# Nanobody mutations against a bacterial 4a-hydroxytetrahydrobiopterin dehydratase

The most distinctive residue at this site on bacterial 4a-hydroxytetrahydrobiopterin dehydratase is a helical asparagine one step from the C-terminus, where the nanobody's CDR1 and CDR2 loops converge. Nothing here comes from a binding experiment: structures and outcomes alike are computed.

Target sequence: MARNTKALSDSQIKKLAPTWRVKKKQLYKKFIFSNFSDALGFIVQIGVEAERLDHHPTIHNTYNKVEIYLSTHSINGLSTLDIKLADNIDNI

Starting nanobody: QVQLQESGGGLVQPGGSLRLSCAASGFTFDKYKMSWVRQAPGEGREWVSSINYNGHRWYYADSVKGRFTIARDNVKNTLYLLMDSLKSDDTAVYYCARLNKDLYSWSWGQGTQVTVSS

Here is the predicted structure of the unmutated complex.
């Protein structure tokens, strides 16, 4: 009983992860940093959170910009794991 | 048991300011992102602002950017919302909120009424 992976509706997702945008069945957020080193440091911290949950994002990084996409491939959609990782990333 | 209690609401004129407070207990406050959410009469709940555990990252809805400031005091376990340049559209019940462990719901306080009228 260790993991909750229930599928969530778009309206549930918007209420539970309001700082993120729903984009093609993924949670999306863009972060801008002062420089490349700060962006890389943030990505490393995301890695720690992702390993802890055994749930991993797609990350696109260009210089000081980091774009994050979250989804749960096994259900072709969004689950509570996506919400948890989104909340943890917001709390970095 | 998570407990959140908002205060500081009231009646203000357009252009006025208010400072909302939320006393938190029953959880390790300094480990959690905290949020403000509001509900206008006849509307669903609208997210307003969030702040990370140590107060170094903050997020605002577009409708309040530049006018509202979120802050926290992790010694006093208190969340704040400083509201400036208030408009009639800001009239709502304001709730302090935290995402529950089950990830299906938010924990809310009782709310505090903010009324902006000319």
């Amino acid at each position: 009983m260790a993991r909750n992976t229930k599928a969530l509706s778009d309206s549930q997702i918007k209420k539970l992860a309001p700082t993120w945008r729903v984009k093609k069945k993924q949670l999306y957020k863009k972060f801008i940093f002062s420089n490349f080193s700060d962006a890389l440091g943030f990505i490393v911290q995301i890695g720690v959170e992702a390993e802890r949950l055994d749930h991993h994002p797609t990350i696109h990084n260009t210089y000081n910009k980091v774009e994050i996409y979250l989804s749960t491939h096994s259900i072709n959609g969004l689950s509570t794991l996506d919400i948890k990782l989104a909340d943890n990333i917001d709390n970095i | 048991q998570v407990q959140l209690q908002e205060s500081g609401g009231g009646l203000v004129q357009p252009g006025g300011s208010l400072r909302l407070s939320c006393a938190a207990s029953g959880f390790t406050f300094d480990k959690y992102k905290m949020s403000w959410v509001r509900q206008a009469p006849g509307e669903g709940r609208e997210w307003v602002s969030s702040i990370n555990y140590n107060g170094h990252r903050w997020y605002y809805a577009d409708s309040v950017k530049g006018r509202f400031t979120i802050a926290r005091d992790n010694v006093k376990n208190t969340l704040y919302l400083l509201m400036d340049s208030l408009k009639s559209d800001d009239t709502a019940v304001y709730y302090c909120a935290r995402l529950n462990k089950d990830l299906y719901s938010w924990s809310w306080g009782q709310g505090t009424q903010v009324t902006v009228s000319s």

Numbering is sequential along each chain and follows no antibody scheme. The asparagine is target Asn91, which hydrogen-bonds to the backbone of binder Lys31, Lys33 and Tyr53. Nearby, the target presents the acidic Asp87 and Asp90. CDR3 lies against a surface that includes target Leu16, Thr80 and Lys84, while the binder's framework Trp47 rests on target Pro18 and Thr19.

Each nanobody mutant is built from and compared with the reference, meaning the best design so far. A mutation is carried forward only if it improves on that reference.

## Arg57Lys

Binder Arg57, in CDR2, lies against target Phe33 and Phe42 and hydrogen-bonds to the backbone of target Ile92. The lysine mutant scores below the reference. It has no reliable modelled pose, but since both residues are positive, charge alone seems insufficient. Arginine's flat guanidinium group probably suits the aromatic neighbours better.

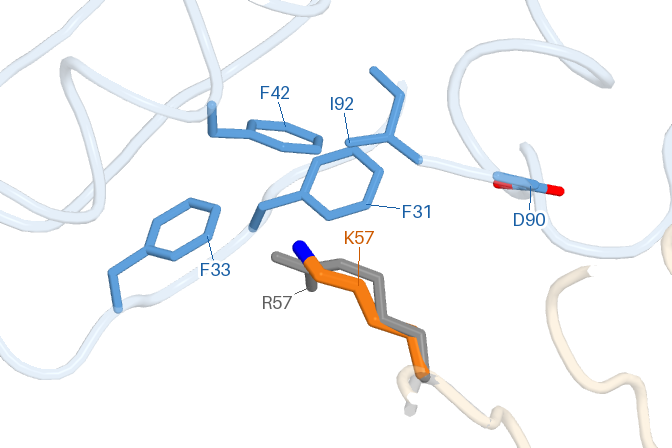
Arg57Lys overlaid on the reference pose, with the old side chain gray, the new one orange and target residues, including Phe33, Phe42 and Ile92, blue. In every panel, a dashed line is a polar contact in that particular model; only those that persist from model to model count as bonds in the text.

## Leu103Asp

In CDR3, binder Leu103 touches target Thr80, Ile83 and Lys84. Aspartate is predicted to weaken binding. Its placement is uncertain, though a carboxylate beside that isoleucine would plausibly cost more in lost hydration than the nearby lysine could repay.

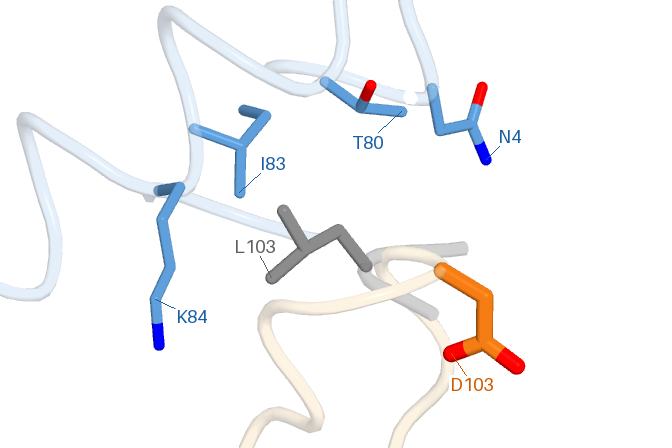
Leu103Asp on the reference pose, near target Thr80, Ile83 and Lys84.

## Ser50Tyr

Binder Ser50, in CDR2, only grazes target Thr19. With tyrosine there, computed binding goes down. No dependable complex emerges, so crowding is only a guess: a small residue with little target contact may still have no room around it for a ring.

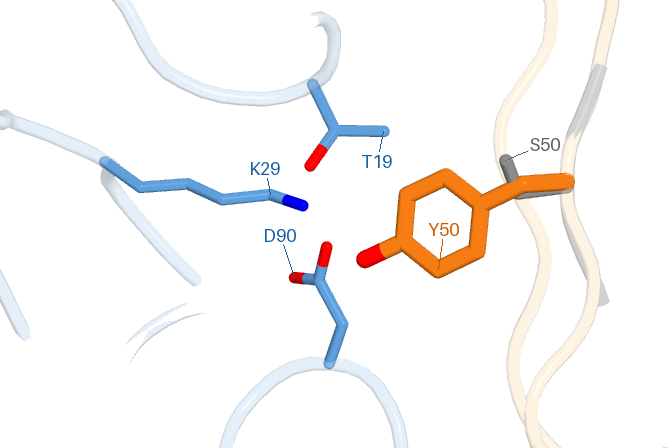
Ser50Tyr superimposed on the reference, with target Thr19, Lys29 and Asp90.

## Lys33Ala

The binder's CDR1 residue Lys33 forms salt bridges with target Asp87 and Asp90 and leans on target Asn91. Cutting it back to alanine lowers predicted binding. The resulting geometry is unclear, but a methyl group cannot pair with either acid, which is the likely cost.

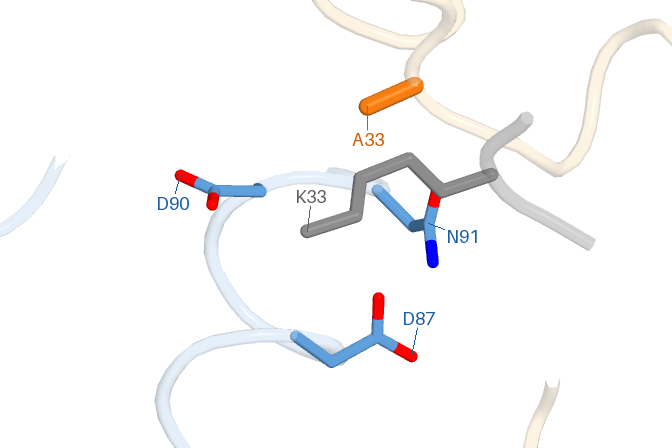
Lys33Ala beside target Asp87, Asp90 and Asn91.

## Leu99Val

Binder Leu99, in CDR3, sits against target Leu16 and Asp87. The valine mutant scores below the reference and cannot be placed with confidence. Valine is still hydrophobic, but it is shorter and branches closer to the backbone, so it may not reach the same surface.

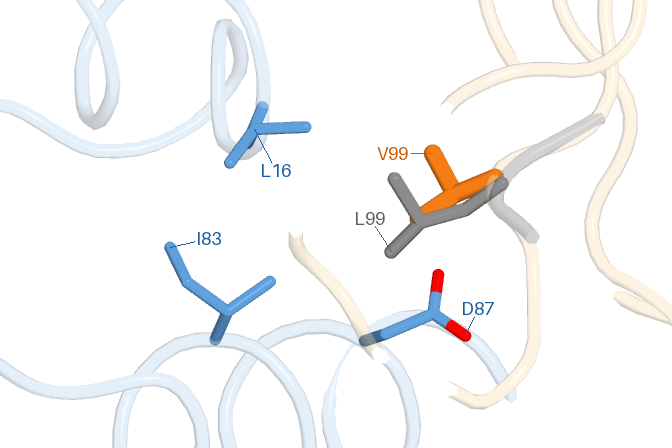
Leu99Val on the reference pose, with target Leu16, Ile83 and Asp87.

## Leu99Asn

Asparagine puts a polar group of similar size where binder Leu99 meets target Leu16 and Asp87. Computed binding drops. The new contacts are unresolved, though an amide is presumably a poor partner for the target's leucine.

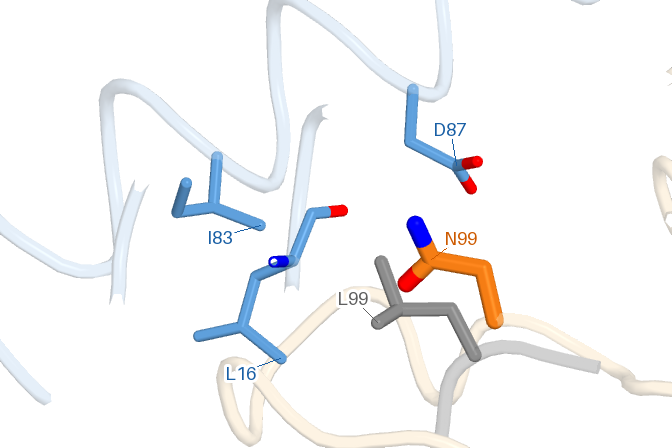
Leu99Asn overlaid on the reference near target Leu16, Ile83 and Asp87.

## Tyr59Gln

In CDR2, binder Tyr59 contacts target Thr19, Lys29 and Asp90, and hydrogen-bonds to that aspartate's backbone. The change to glutamine is predicted to weaken binding, and it leaves the pose in doubt. Glutamine can form hydrogen bonds too, but it probably lacks the reach and broad face that let tyrosine do both jobs.

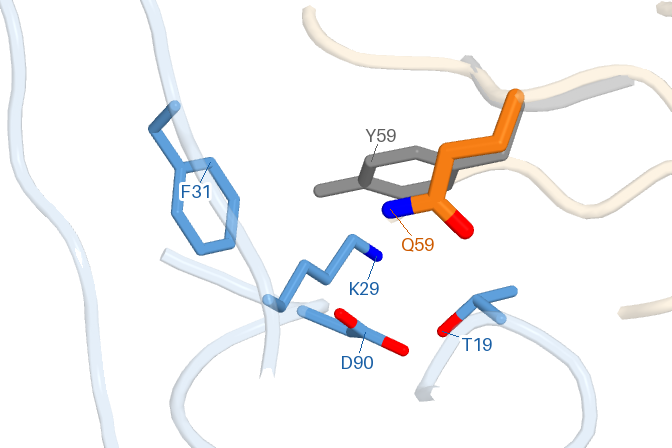
Tyr59Gln on the reference pose, among target Thr19, Lys29, Phe31 and Asp90.

## Tyr53Ser

Binder Tyr53, also in CDR2, rests on target Asn91 and hydrogen-bonds to it through its own backbone. Serine scores below the reference, with no trustworthy pose. A backbone bond does not in principle require tyrosine, so lost side-chain packing is the likelier explanation.

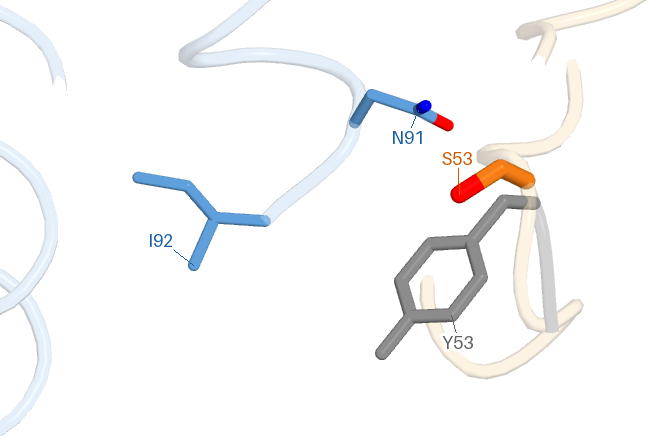
Tyr53Ser superimposed on the reference beside target Asn91 and Ile92.

## Tyr53Leu

Leucine offers aliphatic bulk where binder Tyr53 covers target Asn91. Computed binding goes down, and the mutant's contacts cannot be assigned. Together with serine, this suggests a preference for a flat aromatic ring against the target's amide.

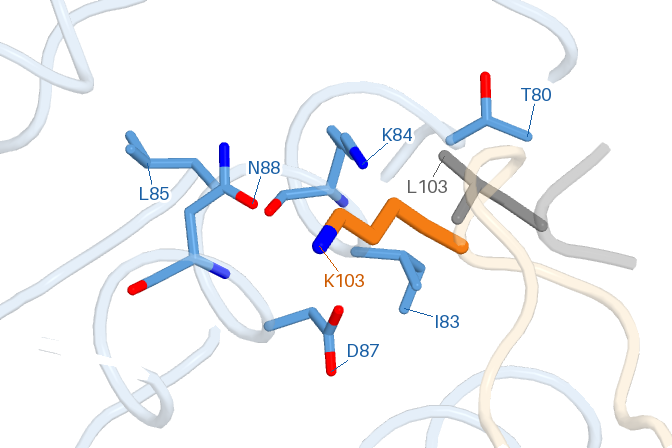
Tyr53Leu on the reference pose, next to target Asn91 and Ile92.

## Leu103Lys

This mutation brings a positive charge to where binder Leu103 meets target Thr80, Ile83 and Lys84. It is predicted to weaken binding, and the arrangement of the complex is uncertain. Repulsion from target Lys84 may contribute, but since aspartate also loses, giving up a nonpolar side chain explains both results more simply.

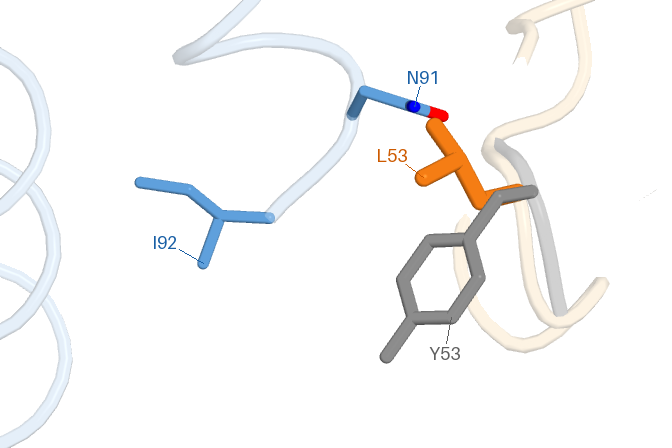
Leu103Lys overlaid on the reference, with target Thr80, Ile83, Lys84 and Asp87.

## Tyr32Ser

Binder Tyr32, in CDR1, makes only glancing contact with target Asn91. The serine mutant scores below the reference and lacks a well-defined pose. So slight a contact does not explain the loss. The ring may instead support the loop that positions binder Lys31 and Lys33.

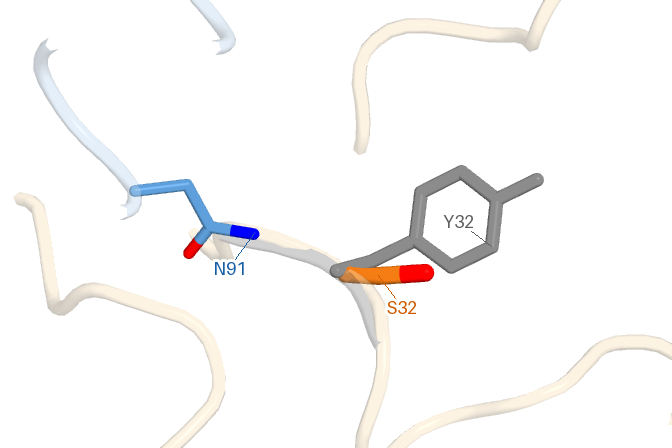
Tyr32Ser on the reference pose, near target Asn91.

## Leu99Tyr

Tyrosine places a large ring where binder Leu99 touches target Leu16 and Asp87. Predicted binding falls. There is no reliable structure to inspect, but with smaller, polar and larger replacements all losing, the position appears to select for both size and hydrophobicity.

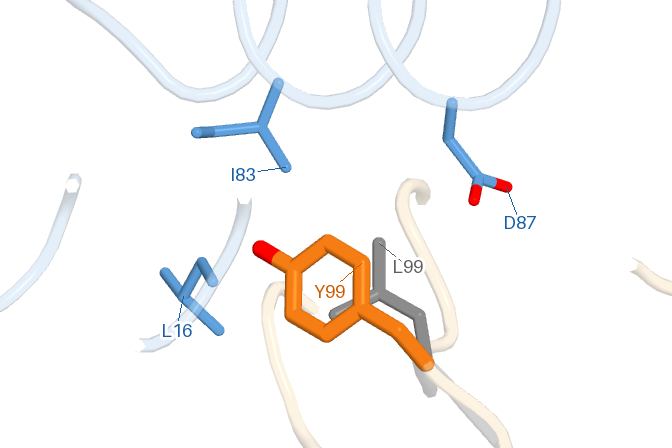
Leu99Tyr superimposed on the reference, with target Leu16, Ile83 and Asp87.

## Trp106Asn

In CDR3, binder Trp106 hydrogen-bonds to the backbone of target Lys15 and lies on target Leu16 and Pro18. With asparagine, computed binding goes down. Its contacts are uncertain, though a small polar amide seems ill suited to this largely nonpolar patch.

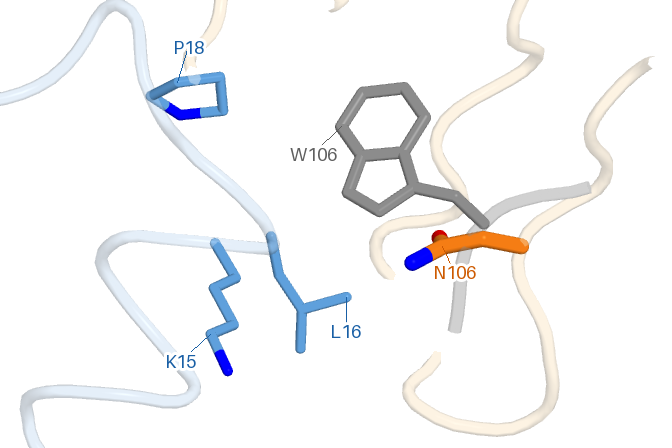
Trp106Asn on the reference pose, beside target Lys15, Leu16 and Pro18.

## Arg57Glu

Glutamate reverses the charge of binder Arg57, which contacts target Phe33, Phe42 and the Ile92 backbone. This mutant scores below the reference and yields no convincing pose. As with lysine, losing the guanidinium group is the probable cause, and an acid may also sit badly near the target's C-terminus.

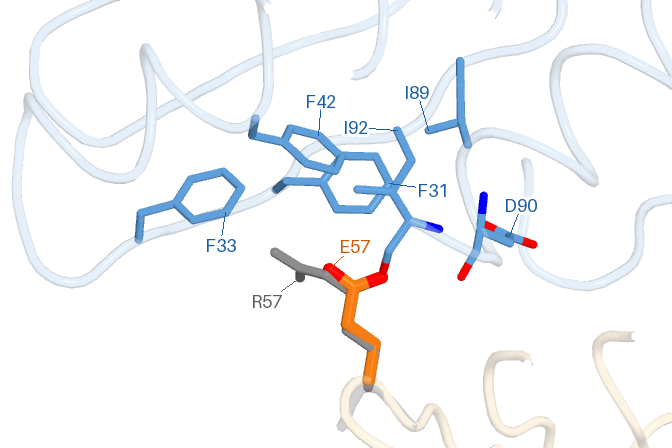
Arg57Glu overlaid on the reference near target Phe33, Phe42, Asp90 and Ile92.

## Lys101Thr

Binder Lys101, in CDR3, has no persistent contact with the target. Threonine is predicted to strengthen binding by a large margin, and this mutant becomes the reference.

The new residue has no persistent target contact either, so direct contacts do not explain the gain. Removing a positive charge may relieve repulsion from target Lys84, or a short, branched side chain may favor a suitable loop shape.

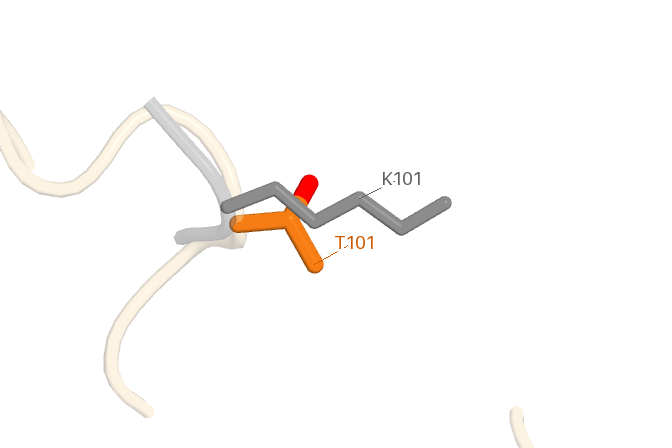
Lys101Thr, with no target residue close enough to be drawn.

## Lys33Ala with Lys101Thr in place

In the new reference, binder Lys33 still pairs with target Asp87 and Asp90 and touches target Asn91. On changing it to alanine, computed binding goes down sharply, and the pose becomes unreliable. The altered CDR3 apparently cannot make up for the missing salt bridges.

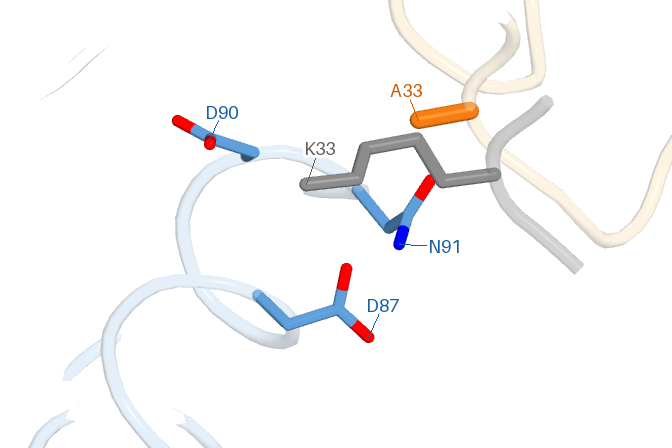
Lys33Ala shown with target Asp87, Asp90 and Asn91.

## Trp106Val

Binder Trp106 now touches target Leu16 and keeps its hydrogen bond to the backbone of target Lys15. The valine mutant scores about level with the reference, so tryptophan stays.

Valine rests on target Lys15 without the hydrogen bond. Elsewhere, binder Leu99 gains contact with target Leu16, while binder Lys33 loses its packing on target Asn91 and binder Tyr59 loses contact with target Phe31. Nonpolar character may matter more here than the indole itself, although asparagine was tested on a different reference.

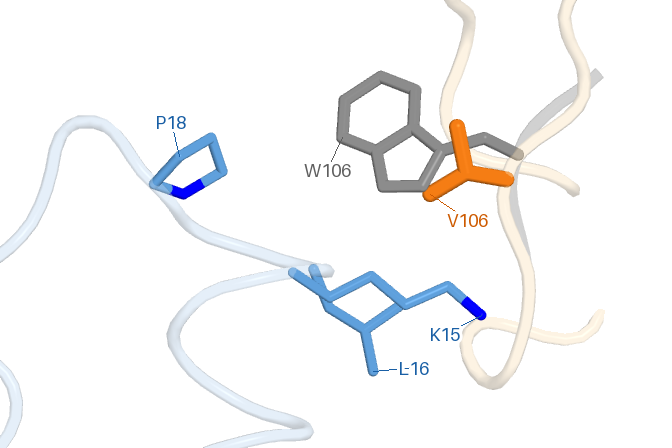
Trp106Val next to target Lys15, Leu16 and Pro18.

## Tyr104Leu

In the reference, the binder's CDR3 residue Tyr104 lies against target Thr80. The leucine mutant scores above the reference and replaces it.

Leucine keeps that contact and also reaches target Leu16. Around it, binder Leu99 gains contact with target Leu16, and binder Thr101 settles against target Lys84 and Asp87. In exchange, binder Leu103 leaves target Lys84 and binder Trp106 leaves target Leu16. A compact aliphatic side chain probably fits this nonpolar surface better, though the benefit may be spread across the repacked loop.

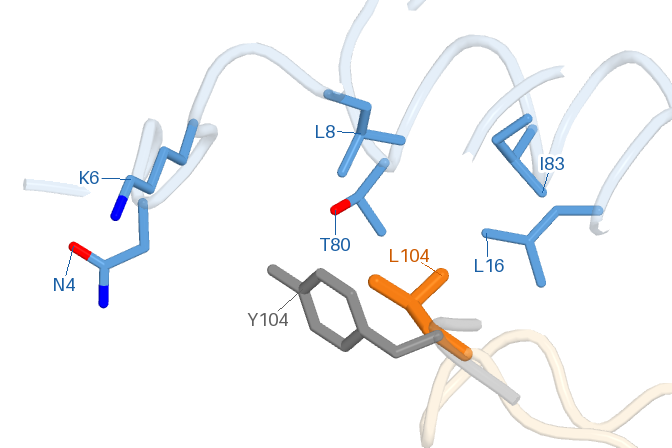
Tyr104Leu among target Leu8, Leu16, Thr80 and Ile83.

## Tyr59Asn

Binder Tyr59 still spans target Thr19, Lys29 and Asp90, hydrogen-bonding to the aspartate's backbone. Asparagine is predicted to weaken binding, so the reference stands.

The new side chain touches target Thr19 and hydrogen-bonds to target Lys29, but no longer reaches target Asp90. As with glutamine, an amide seems unable to replace the ring's length and surface, even when it finds a hydrogen bond of its own.

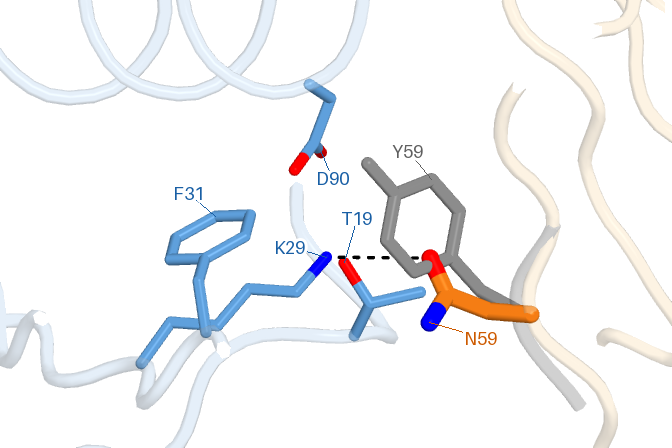
Tyr59Asn with target Thr19, Lys29, Phe31 and Asp90.

## The resulting design and what the target wants

The best design carries Lys101Thr and Tyr104Leu. It scores far above the starting nanobody, and its interface is modelled with confidence.

Final nanobody: QVQLQESGGGLVQPGGSLRLSCAASGFTFDKYKMSWVRQAPGEGREWVSSINYNGHRWYYADSVKGRFTIARDNVKNTLYLLMDSLKSDDTAVYYCARLNTDLLSWSWGQGTQVTVSS

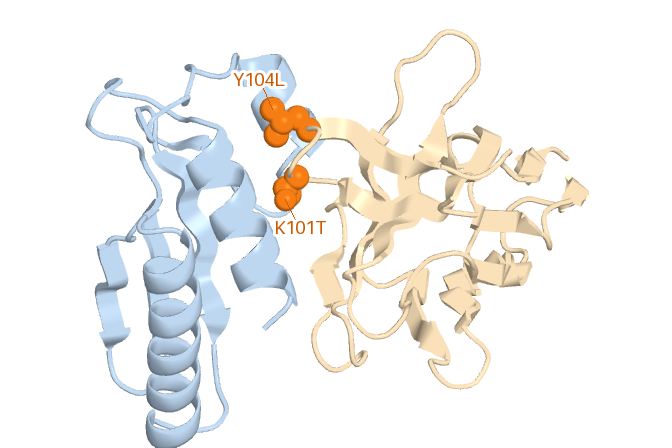
The whole final complex, with the target pale blue, the binder pale orange and the side chains that differ from the start as orange spheres.

Around the target's C-terminal end, the predictions favor a lysine at binder position 33 to pair with target Asp87 and Asp90. They also favor binder Tyr53 over target Asn91, binder Tyr59 reaching target Asp90, and binder Arg57 between target Phe42 and Ile92. Every replacement tried at these positions lowers computed binding, even the conservative swap of arginine for lysine.

In CDR3, the predictions favor leucines at binder positions 99 and 104, both against target Leu16, and threonine over lysine at 101. In the final model, binder Asp102 adds a salt bridge to target Lys84, though no mutant tests its value. Binder position 106 accepts either tryptophan or valine.

The changes to avoid, as judged on the starting nanobody, are either charge at position 103, asparagine at 99 or 106, a different size at 99, a bulky ring at 50 and loss of the ring at 32. Binder positions 32, 50 and 101 show that a residue with little or no target contact can still shift predicted binding.